The starting design was a nanobody that, in the modelled complex, lay against strands and loops of its target, a DUF4265 domain-containing protein from Micromonosporaceae. All structures and outcomes here reflect a prediction model's reading of the interface; none was measured in a laboratory.

Target sequence: MHYVHVEAVRWIDEDWPGWVEVHLNEADGTVVSLIDKVPVFDDADRLAPGVEFPVGLEFPCDVLEWARDQVGNRLAVIRLHFSVEDENGRTIFTVGASTLTSRP

Starting nanobody, numbered sequentially along the chain: QVQLVESGGGSVQAGGSLRLSCAASGYTSIIKLMGWFRQAPGKEREGVAALSTGDGSTYYADSVKGRFTVSLDNAKNTVYLQMNSLKPEDTALYYCAARRLSRRRLGGLELLKYWGQGTQVTVSA

Structure prediction before any mutation:
Amino acid sequence: MHYVHVEAVRWIDEDWPGWVEVHLNEADGTVVSLIDKVPVFDDADRLAPGVEFPVGLEFPCDVLEWARDQVGNRLAVIRLHFSVEDENGRTIFTVGASTLTSRP
Amino acid sequence: QVQLVESGGGSVQAGGSLRLSCAASGYTSIIKLMGWFRQAPGKEREGVAALSTGDGSTYYADSVKGRFTVSLDNAKNTVYLQMNSLKPEDTALYYCAARRLSRRRLGGLELLKYWGQGTQVTVSA
Repeated sequence: MHYVHVEAVRWIDEDWPGWVEVHLNEADGTVVSLIDKVPVFDDADRLAPGVEFPVGLEFPCDVLEWARDQVGNRLAVIRLHFSVEDENGRTIFTVGASTLTSRP
Repeated sequence: QVQLVESGGGSVQAGGSLRLSCAASGYTSIIKLMGWFRQAPGKEREGVAALSTGDGSTYYADSVKGRFTVSLDNAKNTVYLQMNSLKPEDTALYYCAARRLSRRRLGGLELLKYWGQGTQVTVSA
């Protein structure tokens, strides 16, 4: 299972179950805004009332392909799990491979 | 524009069951979460159960976990709350809730919250 590093940056709504804005950085420098319920992003219970942002999170994704940029840095085209989308309905992003981790 | 209409409330004895329904109409395809909140007299409104419309994931308050089940009939745009093993402390006005994301006029997104009128559940000892 692959995970992409993302950051929760603010509460959208603290009313149950909680809604947060999460940022994903694409390889080209684009900062993608993802807004969804806290349980979607927070399997480690890191988003509690009063937490200081930003909060680093690891979010599950599928790697669709590997690539390289013009200087040779490894990139990955990823699909986010749980139907998480940006404001335009995108679920597929290009990220630096260094933002990915793997777990058994 | 989303309208929510609850039904199914009533009075039951402790240990009994009820099923609440909430029919949604209007721009229902853009709803990201549907669920139930409740408010007992003198208490703050609290979340009870909710369902994510994208992937079907469900969320429950600890006080109802194992006793209540939230479900969705996509064809009818209707969310249900099956309440089993009811206790007097479940007595409350139960509200259907829906949540969606909308673009702000000045950029960015906001969460829009929709509420039904509520349906009373009374559980006698």

In the binder's CDR1, Lys32 formed a salt bridge with target Asp36, and Leu33 rested on target Pro17, Trp19 and Lys37. Framework Phe37 met target Asp15 and Trp16. From CDR2, Ala50 and Tyr59 also packed against that tryptophan, the tyrosine reaching target Lys37 and Pro39 as well.

CDR3 mixed positive charge with hydrophobic packing. Its Arg99, Arg103 and Lys113 paired with the target's acidic Asp13, Asp15 and Glu87. Its Leu101 and Leu109 lay on target Ile35, and its Leu111 on target Asp13 and Trp19. This design was the first incumbent, the best so far, on which each mutant was built and against which it was compared.

## Mutant 1: A50P/S52Q/R99N

A50P/S52Q/R99N was predicted to impair binding severely. The model could not place the mutant reliably, leaving only the old contacts to reason from. Binder Arg99 had paired with target Asp15 and packed on Trp19, and the shorter, neutral asparagine cannot form that salt bridge. Proline may also have strained the binder's backbone beside target Trp16, and glutamine added bulk near target Lys37.

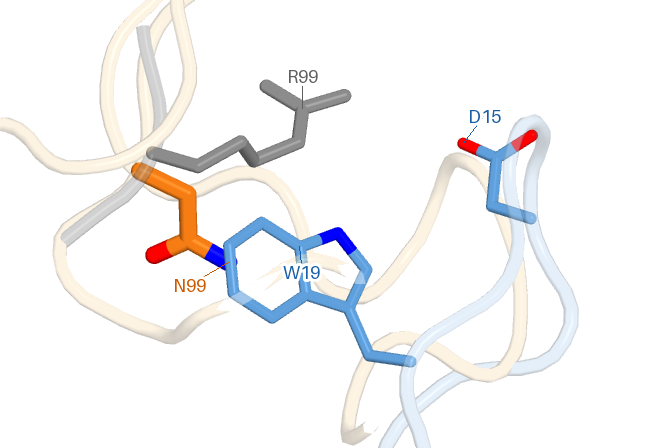
R99N near target Asp15 and Trp19, with the mutant overlaid on the earlier pose, the old side chain gray, the new one orange and target residues blue. The close-ups each come from a single predicted structure, whose polar contacts are dashed; the description keeps to bonds found in a majority of the models.

## Mutant 2: G54D/Y59G/L101G

G54D/Y59G/L101G gave a much poorer predicted binder, with no dependable pose. The glycines stripped away the binder's tyrosine ring from target Trp16, Lys37 and Pro39, and its leucine from target Ile35. Lost packing was a plausible cause, although the aspartate, at a position without steady contact, could have contributed.

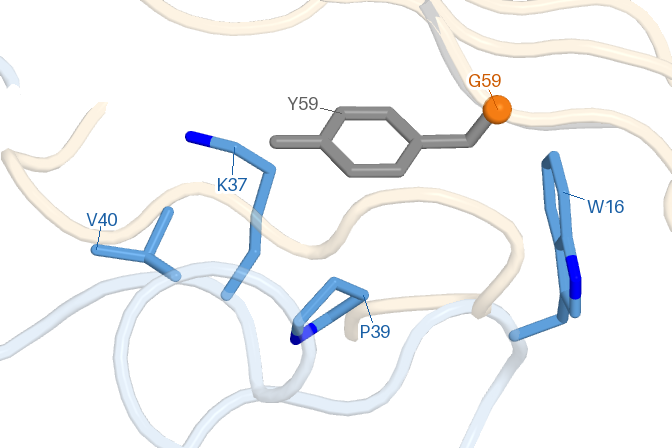
Y59G overlaid on the earlier pose, with target Trp16, Lys37, Pro39 and Val40.

## Mutant 3: K32N

K32N left predicted binding about the same, and the incumbent stayed. The binder's salt bridge to target Asp36 disappeared, and the asparagine only grazed target Trp19. That ion pair was evidently dispensable here, perhaps because exposed charges interact nearly as well with water as with each other.

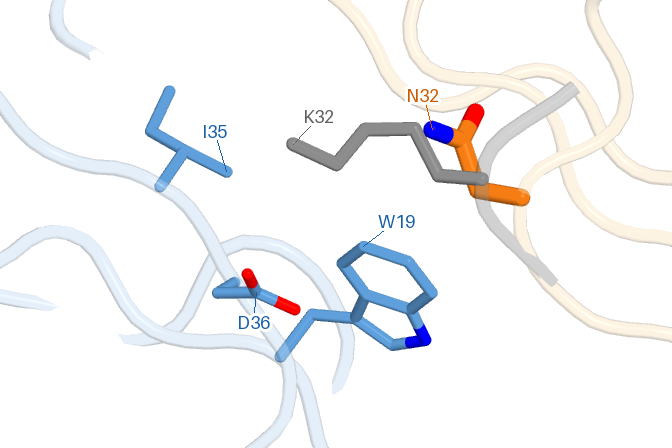
K32N beside target Trp19, Ile35 and Asp36.

## Mutant 4: L33Q

With L33Q alone, the nanobody became a far poorer predicted binder. Binder Leu33 had sat against target Pro17, Trp19 and Lys37, and without it the docking was uncertain. Glutamine is similar in size but polar, which suggested that this patch of rings and lysine methylenes needed a nonpolar partner.

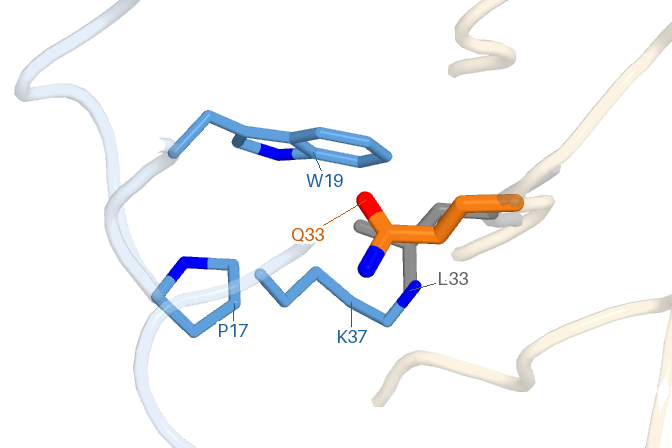
L33Q among target Pro17, Trp19 and Lys37.

## Mutant 5: K32R/G54N/L101P

Predicted binding hardly moved with K32R/G54N/L101P, so it was not kept. Binder Arg32 preserved the salt bridge to target Asp36 but approached the like charge of target Lys37. The new asparagine made only glancing contacts. Binder Pro101 still packed on target Ile35 and added Trp19, so a compact nonpolar ring apparently could stand in for leucine. The backbone of binder Leu109 also gained a hydrogen bond to target Arg10.

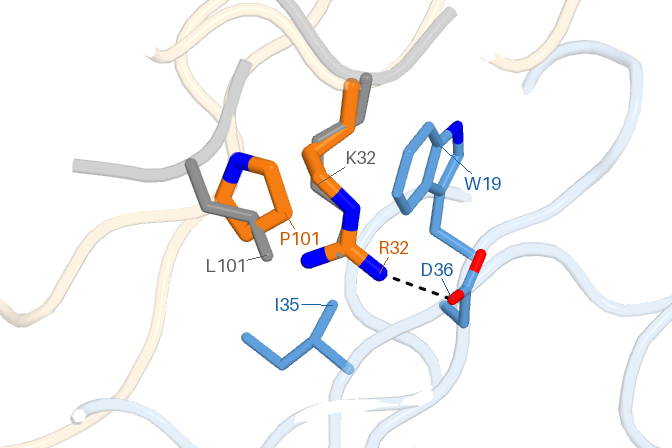
K32R and L101P with target Trp19, Ile35 and Asp36.

## Mutant 6: S52L/Y59W/L109W

A steep fall in predicted binding followed S52L/Y59W/L109W, and no convincing complex emerged. Each substitution enlarged a binder side chain: near target Lys37, over target Trp16 and Pro39, and against target Ile35 and Glu87, respectively. The rigid indoles may have fitted badly, but no single substitution could be blamed.

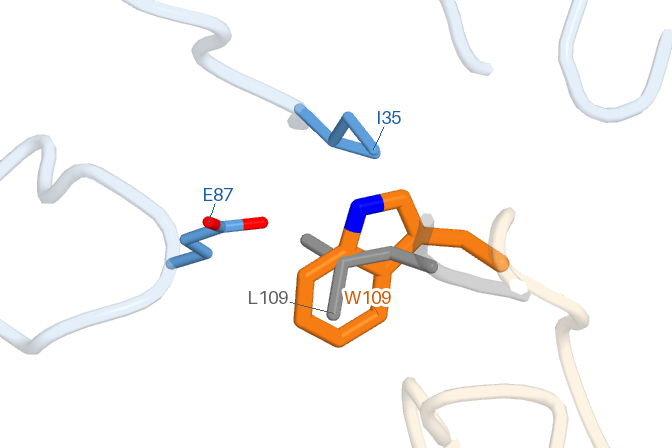
L109W next to target Ile35 and Glu87.

## Mutant 7: Y59F/L109I/L111W

Y59F/L109I/L111W was predicted to weaken binding greatly, and its placement was unreliable. The binder lost a hydroxyl from the ring on target Trp16, shifted a side-chain branch beside target Ile35, and took on a large indole where leucine had met target Asp13 and Trp19. All three residues were hydrophobic, so hydrophobicity alone seemed insufficient.

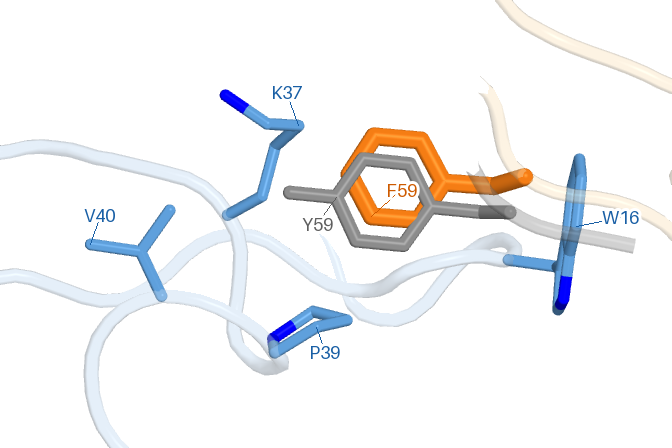
Y59F with target Trp16, Lys37, Pro39 and Val40.

## Mutant 8: R99A/L111I/K113R

R99A/L111I/K113R made a poorer predicted binder. Binder Ala99 lost the arginine's hold on target Asp15 and Trp19, whereas Ile111 packed as leucine had. Binder Arg113 kept the salt bridge to target Asp13 but traded the one to Asp15 for hydrogen bonds to the backbone of target Asp15 and Trp16. Framework Arg45 picked up target Asp15 instead. These gains probably failed to repay what was lost.

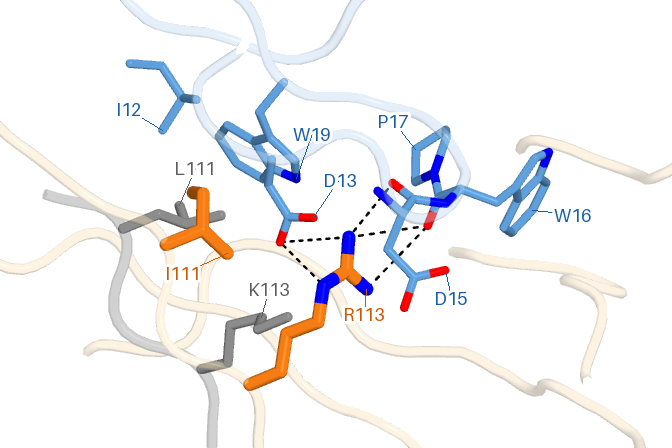
K113R and L111I near target Asp13, Asp15, Trp16 and Trp19.

## Mutant 9: A50M/Y59M/R103K

Predicted binding was badly impaired by A50M/Y59M/R103K. Both methionines packed on target Trp16, though binder Met59 now touched target Pro17 and Pro39 and had left Lys37. Binder Lys103 retained the arginine's hydrogen bond to target Asn88, but met the backbone of target Glu87 instead of forming a salt bridge. Losing the aromatic ring or the ion pair may have mattered, despite the many surviving contacts.

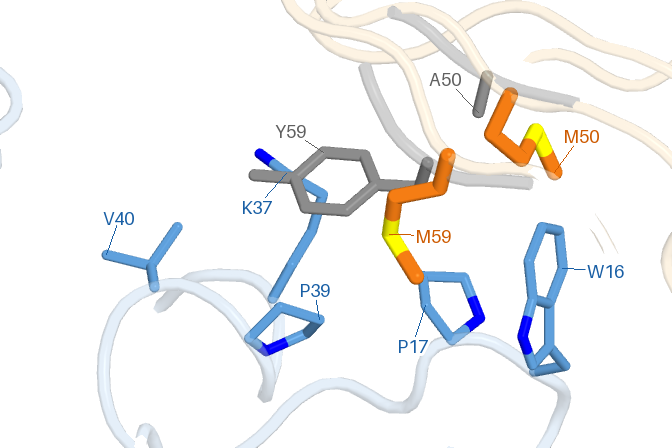
Y59M and A50M around target Trp16, Pro17, Lys37 and Pro39.

## Mutant 10: K32Q/A50W/K113N

The K32Q/A50W/K113N mutant was a much poorer predicted binder and found no trustworthy pose. Neutralizing binder position 32 had been tolerated before, so suspicion fell on the other substitutions. Tryptophan may have crowded the space that alanine occupied against target Trp16, and asparagine removed the charge facing target Asp13 and Asp15.

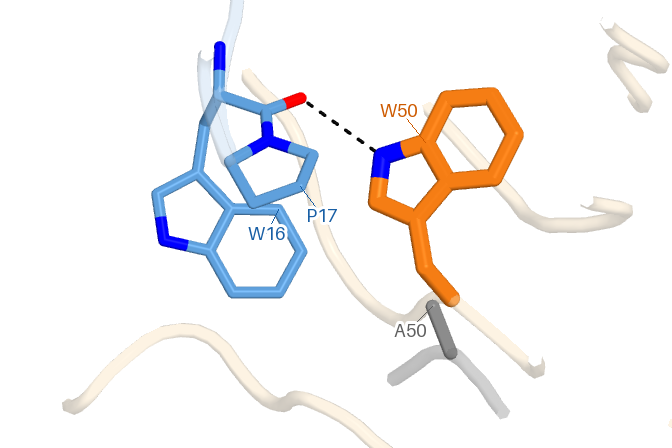
A50W beside target Trp16 and Pro17.

## Mutant 11: A50E/R103K/L109V

A50E/R103K/L109V was predicted to impair binding heavily. With the pose unresolved, possible causes included a carboxylate pressed against target Trp16, where it could be costly to desolvate, and a valine too short to cover target Ile35 and Glu87. The binder also gave up the guanidinium group that had engaged target Glu87 and Asn88.

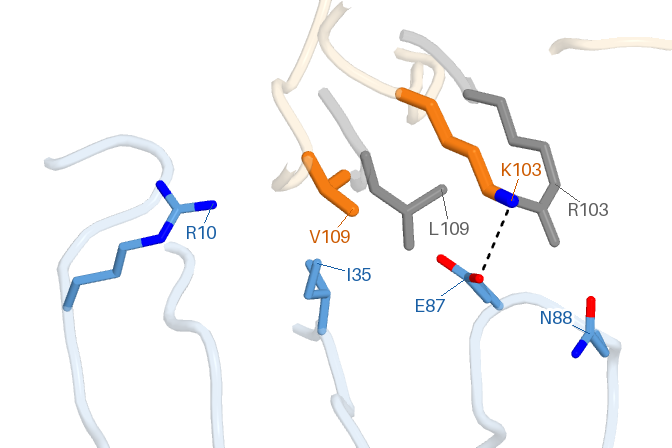
L109V and R103K with target Arg10, Ile35, Glu87 and Asn88.

## Mutant 12: K32Y/Y59F/L101W

Combining K32Y/Y59F/L101W produced a far poorer predicted binder, whose docking remained doubtful. Bulky rings replaced the binder's lysine at target Asp36 and its leucine on target Ile35, and either might have clashed. Y59F had now appeared in two unfavorable mutants, but never alone, so the value of the hydroxyl was unsettled.

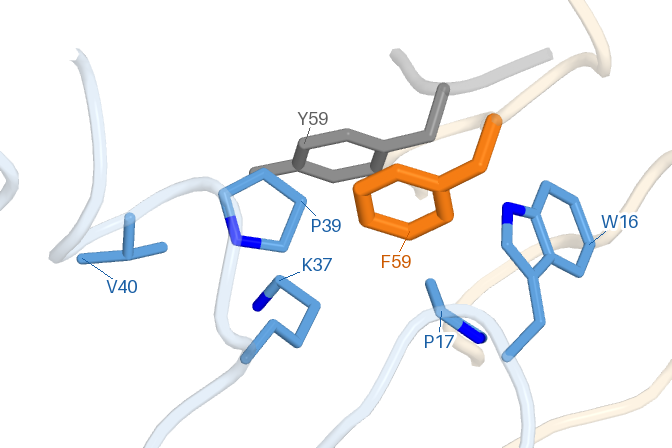
Y59F near target Trp16, Pro17, Lys37 and Pro39.

## Mutant 13: G54V/L109N/L111A

For G54V/L109N/L111A, predicted binding dropped sharply and no clear pose was found. Shortening both binder leucines probably removed packing against target Ile35 and Glu87 on one side and Asp13 and Trp19 on the other. Valine might also have restricted the CDR2 backbone.

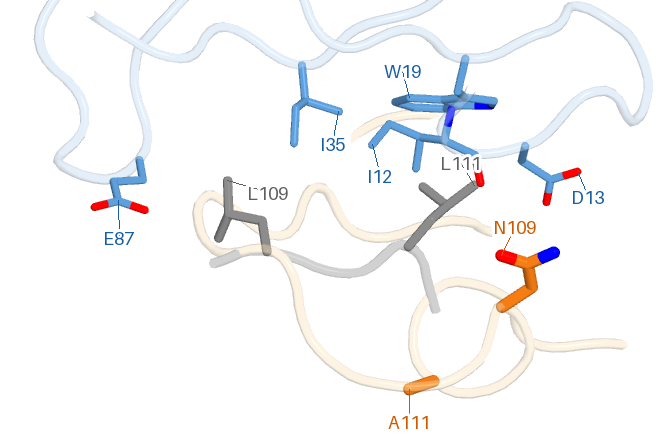
L109N and L111A overlaid on the earlier pose, with target Asp13, Trp19, Ile35 and Glu87.

## Mutant 14: L109R

L109R was predicted to improve binding and became the incumbent. Binder Arg109 kept the leucine's packing on target Ile35 and Glu87, added a hydrogen bond to the backbone of target Ser33, and bonded through its own backbone to target Arg10. Its long, flexible stem apparently preserved the packing while its polar tip reached a new partner. The gain came even though binder Lys113 lost its salt bridge to target Asp15.

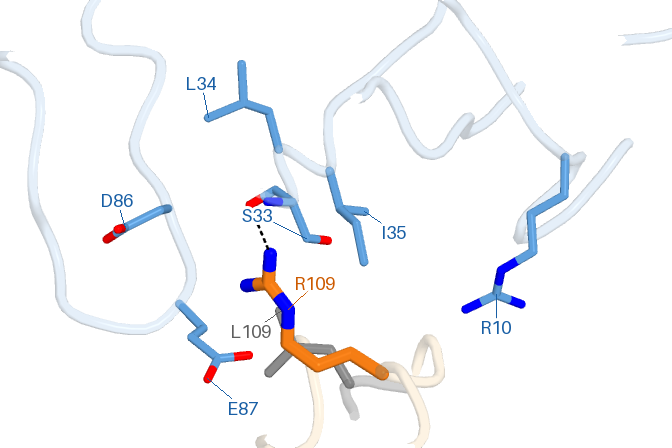
L109R with target Arg10, Ser33, Ile35 and Glu87.

## Mutant 15: D55W/R99V/L111Y

Against the new incumbent, D55W/R99V/L111Y was a much poorer predicted binder, and it could not be docked with confidence. Binder Arg99 and Leu111 had both rested on target Trp19, and a short valine with a bulky tyrosine may have spoiled that fit. The tryptophan added further bulk where the binder had only brushed target Phe82 and Ser83.

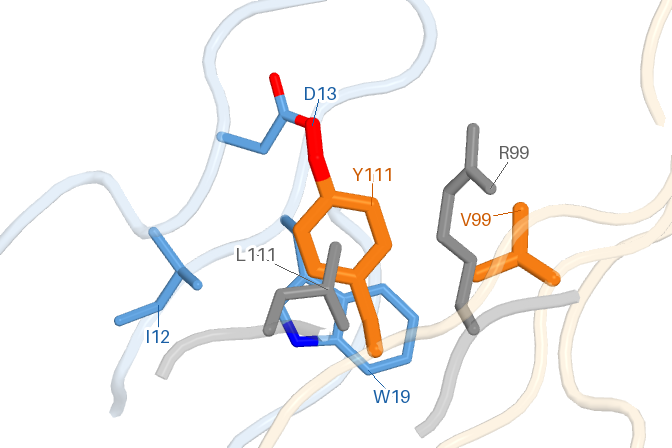
L111Y and R99V beside target Ile12, Asp13 and Trp19.

## Mutant 16: K32R/S52D/D55T

K32R/S52D/D55T yielded a better predicted binder, and all three substitutions were carried forward. In the incumbent, binder Lys32 had only skimmed target Trp19 and Glu85; arginine packed on that tryptophan and paired with target Asp36. Binder Asp52 turned the serine's hydrogen bond to target Lys37 into a salt bridge with packing, despite the like charge of target Asp36 nearby.

Binder Thr55 stayed marginal, and Leu33 regained contact with target Pro17. Complementary charges across the target's adjacent acid and base offered a likely explanation, though K32R had brought no net gain in its earlier combination.

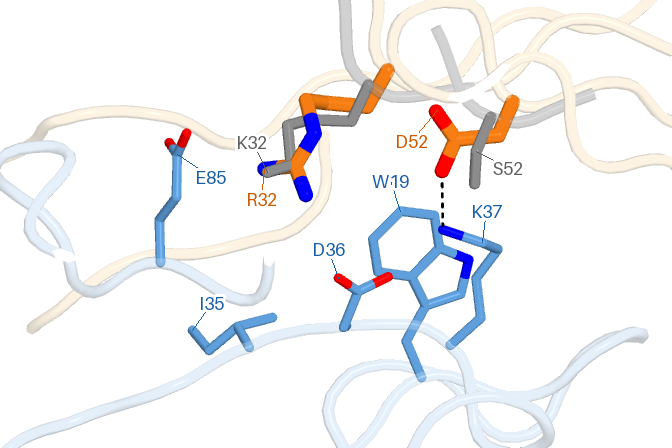
K32R and S52D with target Trp19, Asp36, Lys37 and Glu85.

## Mutant 17: M34L/T53P/R104T

Predicted binding improved with M34L/T53P/R104T, which replaced the incumbent. None of these binder positions held a steady target contact before or after, so direct contacts did not explain the result. Elsewhere, the backbone of binder Arg32 gained a hydrogen bond to target Lys37, Arg99 packed on target Trp19, and Lys113 recovered target Asp15. Binder Leu33 left target Trp19, and Arg109 lost its bond to target Arg10. The substitutions may have reshaped or stiffened the loops.

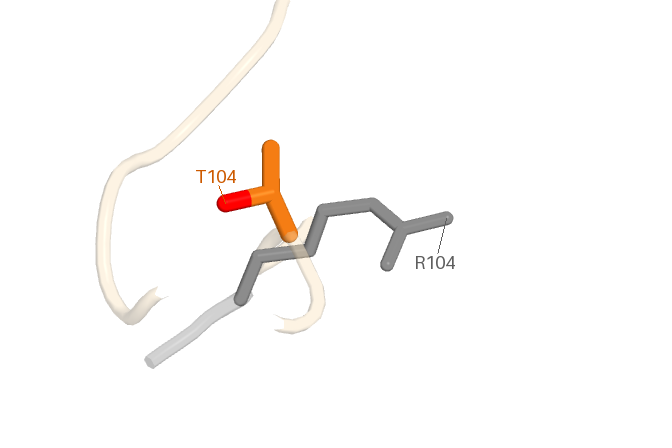
R104T, with no target residue close enough to be drawn.

## Mutant 18: L111I

L111I made no appreciable difference to predicted binding and was not adopted. Binder Ile111 kept the leucine's packing on target Asp13 and Trp19 and also touched target Ile12. The isomers seemed interchangeable here, and the extra contact brought no evident benefit.

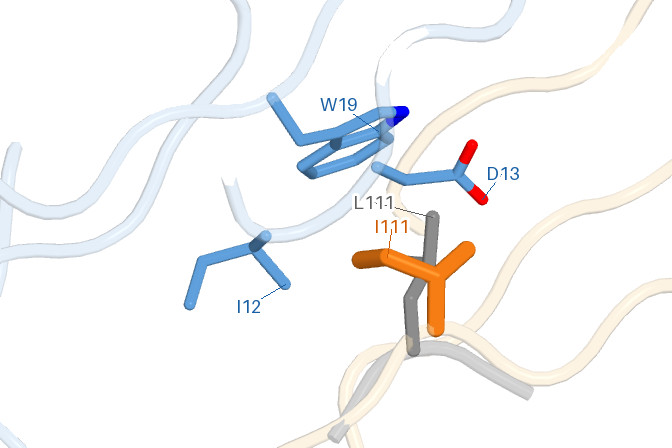
L111I against target Ile12, Asp13 and Trp19.

## The final design and what the target favored

The best design overall was mutant 17, carrying K32R/M34L/S52D/T53P/D55T/R104T/L109R. It was a far better predicted binder than the starting nanobody, with a confidently modelled interface.

Final sequence: QVQLVESGGGSVQAGGSLRLSCAASGYTSIIRLLGWFRQAPGKEREGVAALDPGTGSTYYADSVKGRFTVSLDNAKNTVYLQMNSLKPEDTALYYCAARRLSRTRLGGRELLKYWGQGTQVTVSA

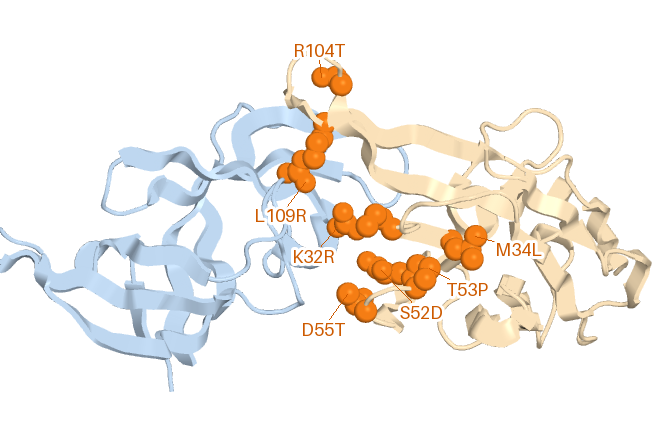
The whole final complex, with the target pale blue, the binder pale orange and side chains that differ from the start as orange spheres.

The predictions favored close nonpolar packing on the target's Trp16, Pro17, Trp19 and Ile35. On the binder, that meant leucine at 33, leucine or isoleucine at 111, and leucine or possibly proline at 101. Binder Phe37, Ala50 and Tyr59 covered target Trp16. Every mutant altering the latter two fared far worse, although each carried other substitutions.

Around this packing, the predictions favored matched charges. Binder Arg99 and Lys113 faced the target's Asp13 and Asp15, binder Arg103 faced target Glu87, and binder Arg32 and Asp52 complemented target Asp36 and Lys37, though position 32 had tolerated asparagine. Arginine at binder position 109, combining packing with a hydrogen bond to the target's backbone, was the only substitution shown to improve predicted binding by itself.

The clearest thing to avoid was a polar side chain such as glutamine at binder position 33. On evidence from combined substitutions, the predictions also disfavored adding large aromatic rings at existing contacts, shortening binder Arg99, and cutting the packing side chains down to glycine or alanine.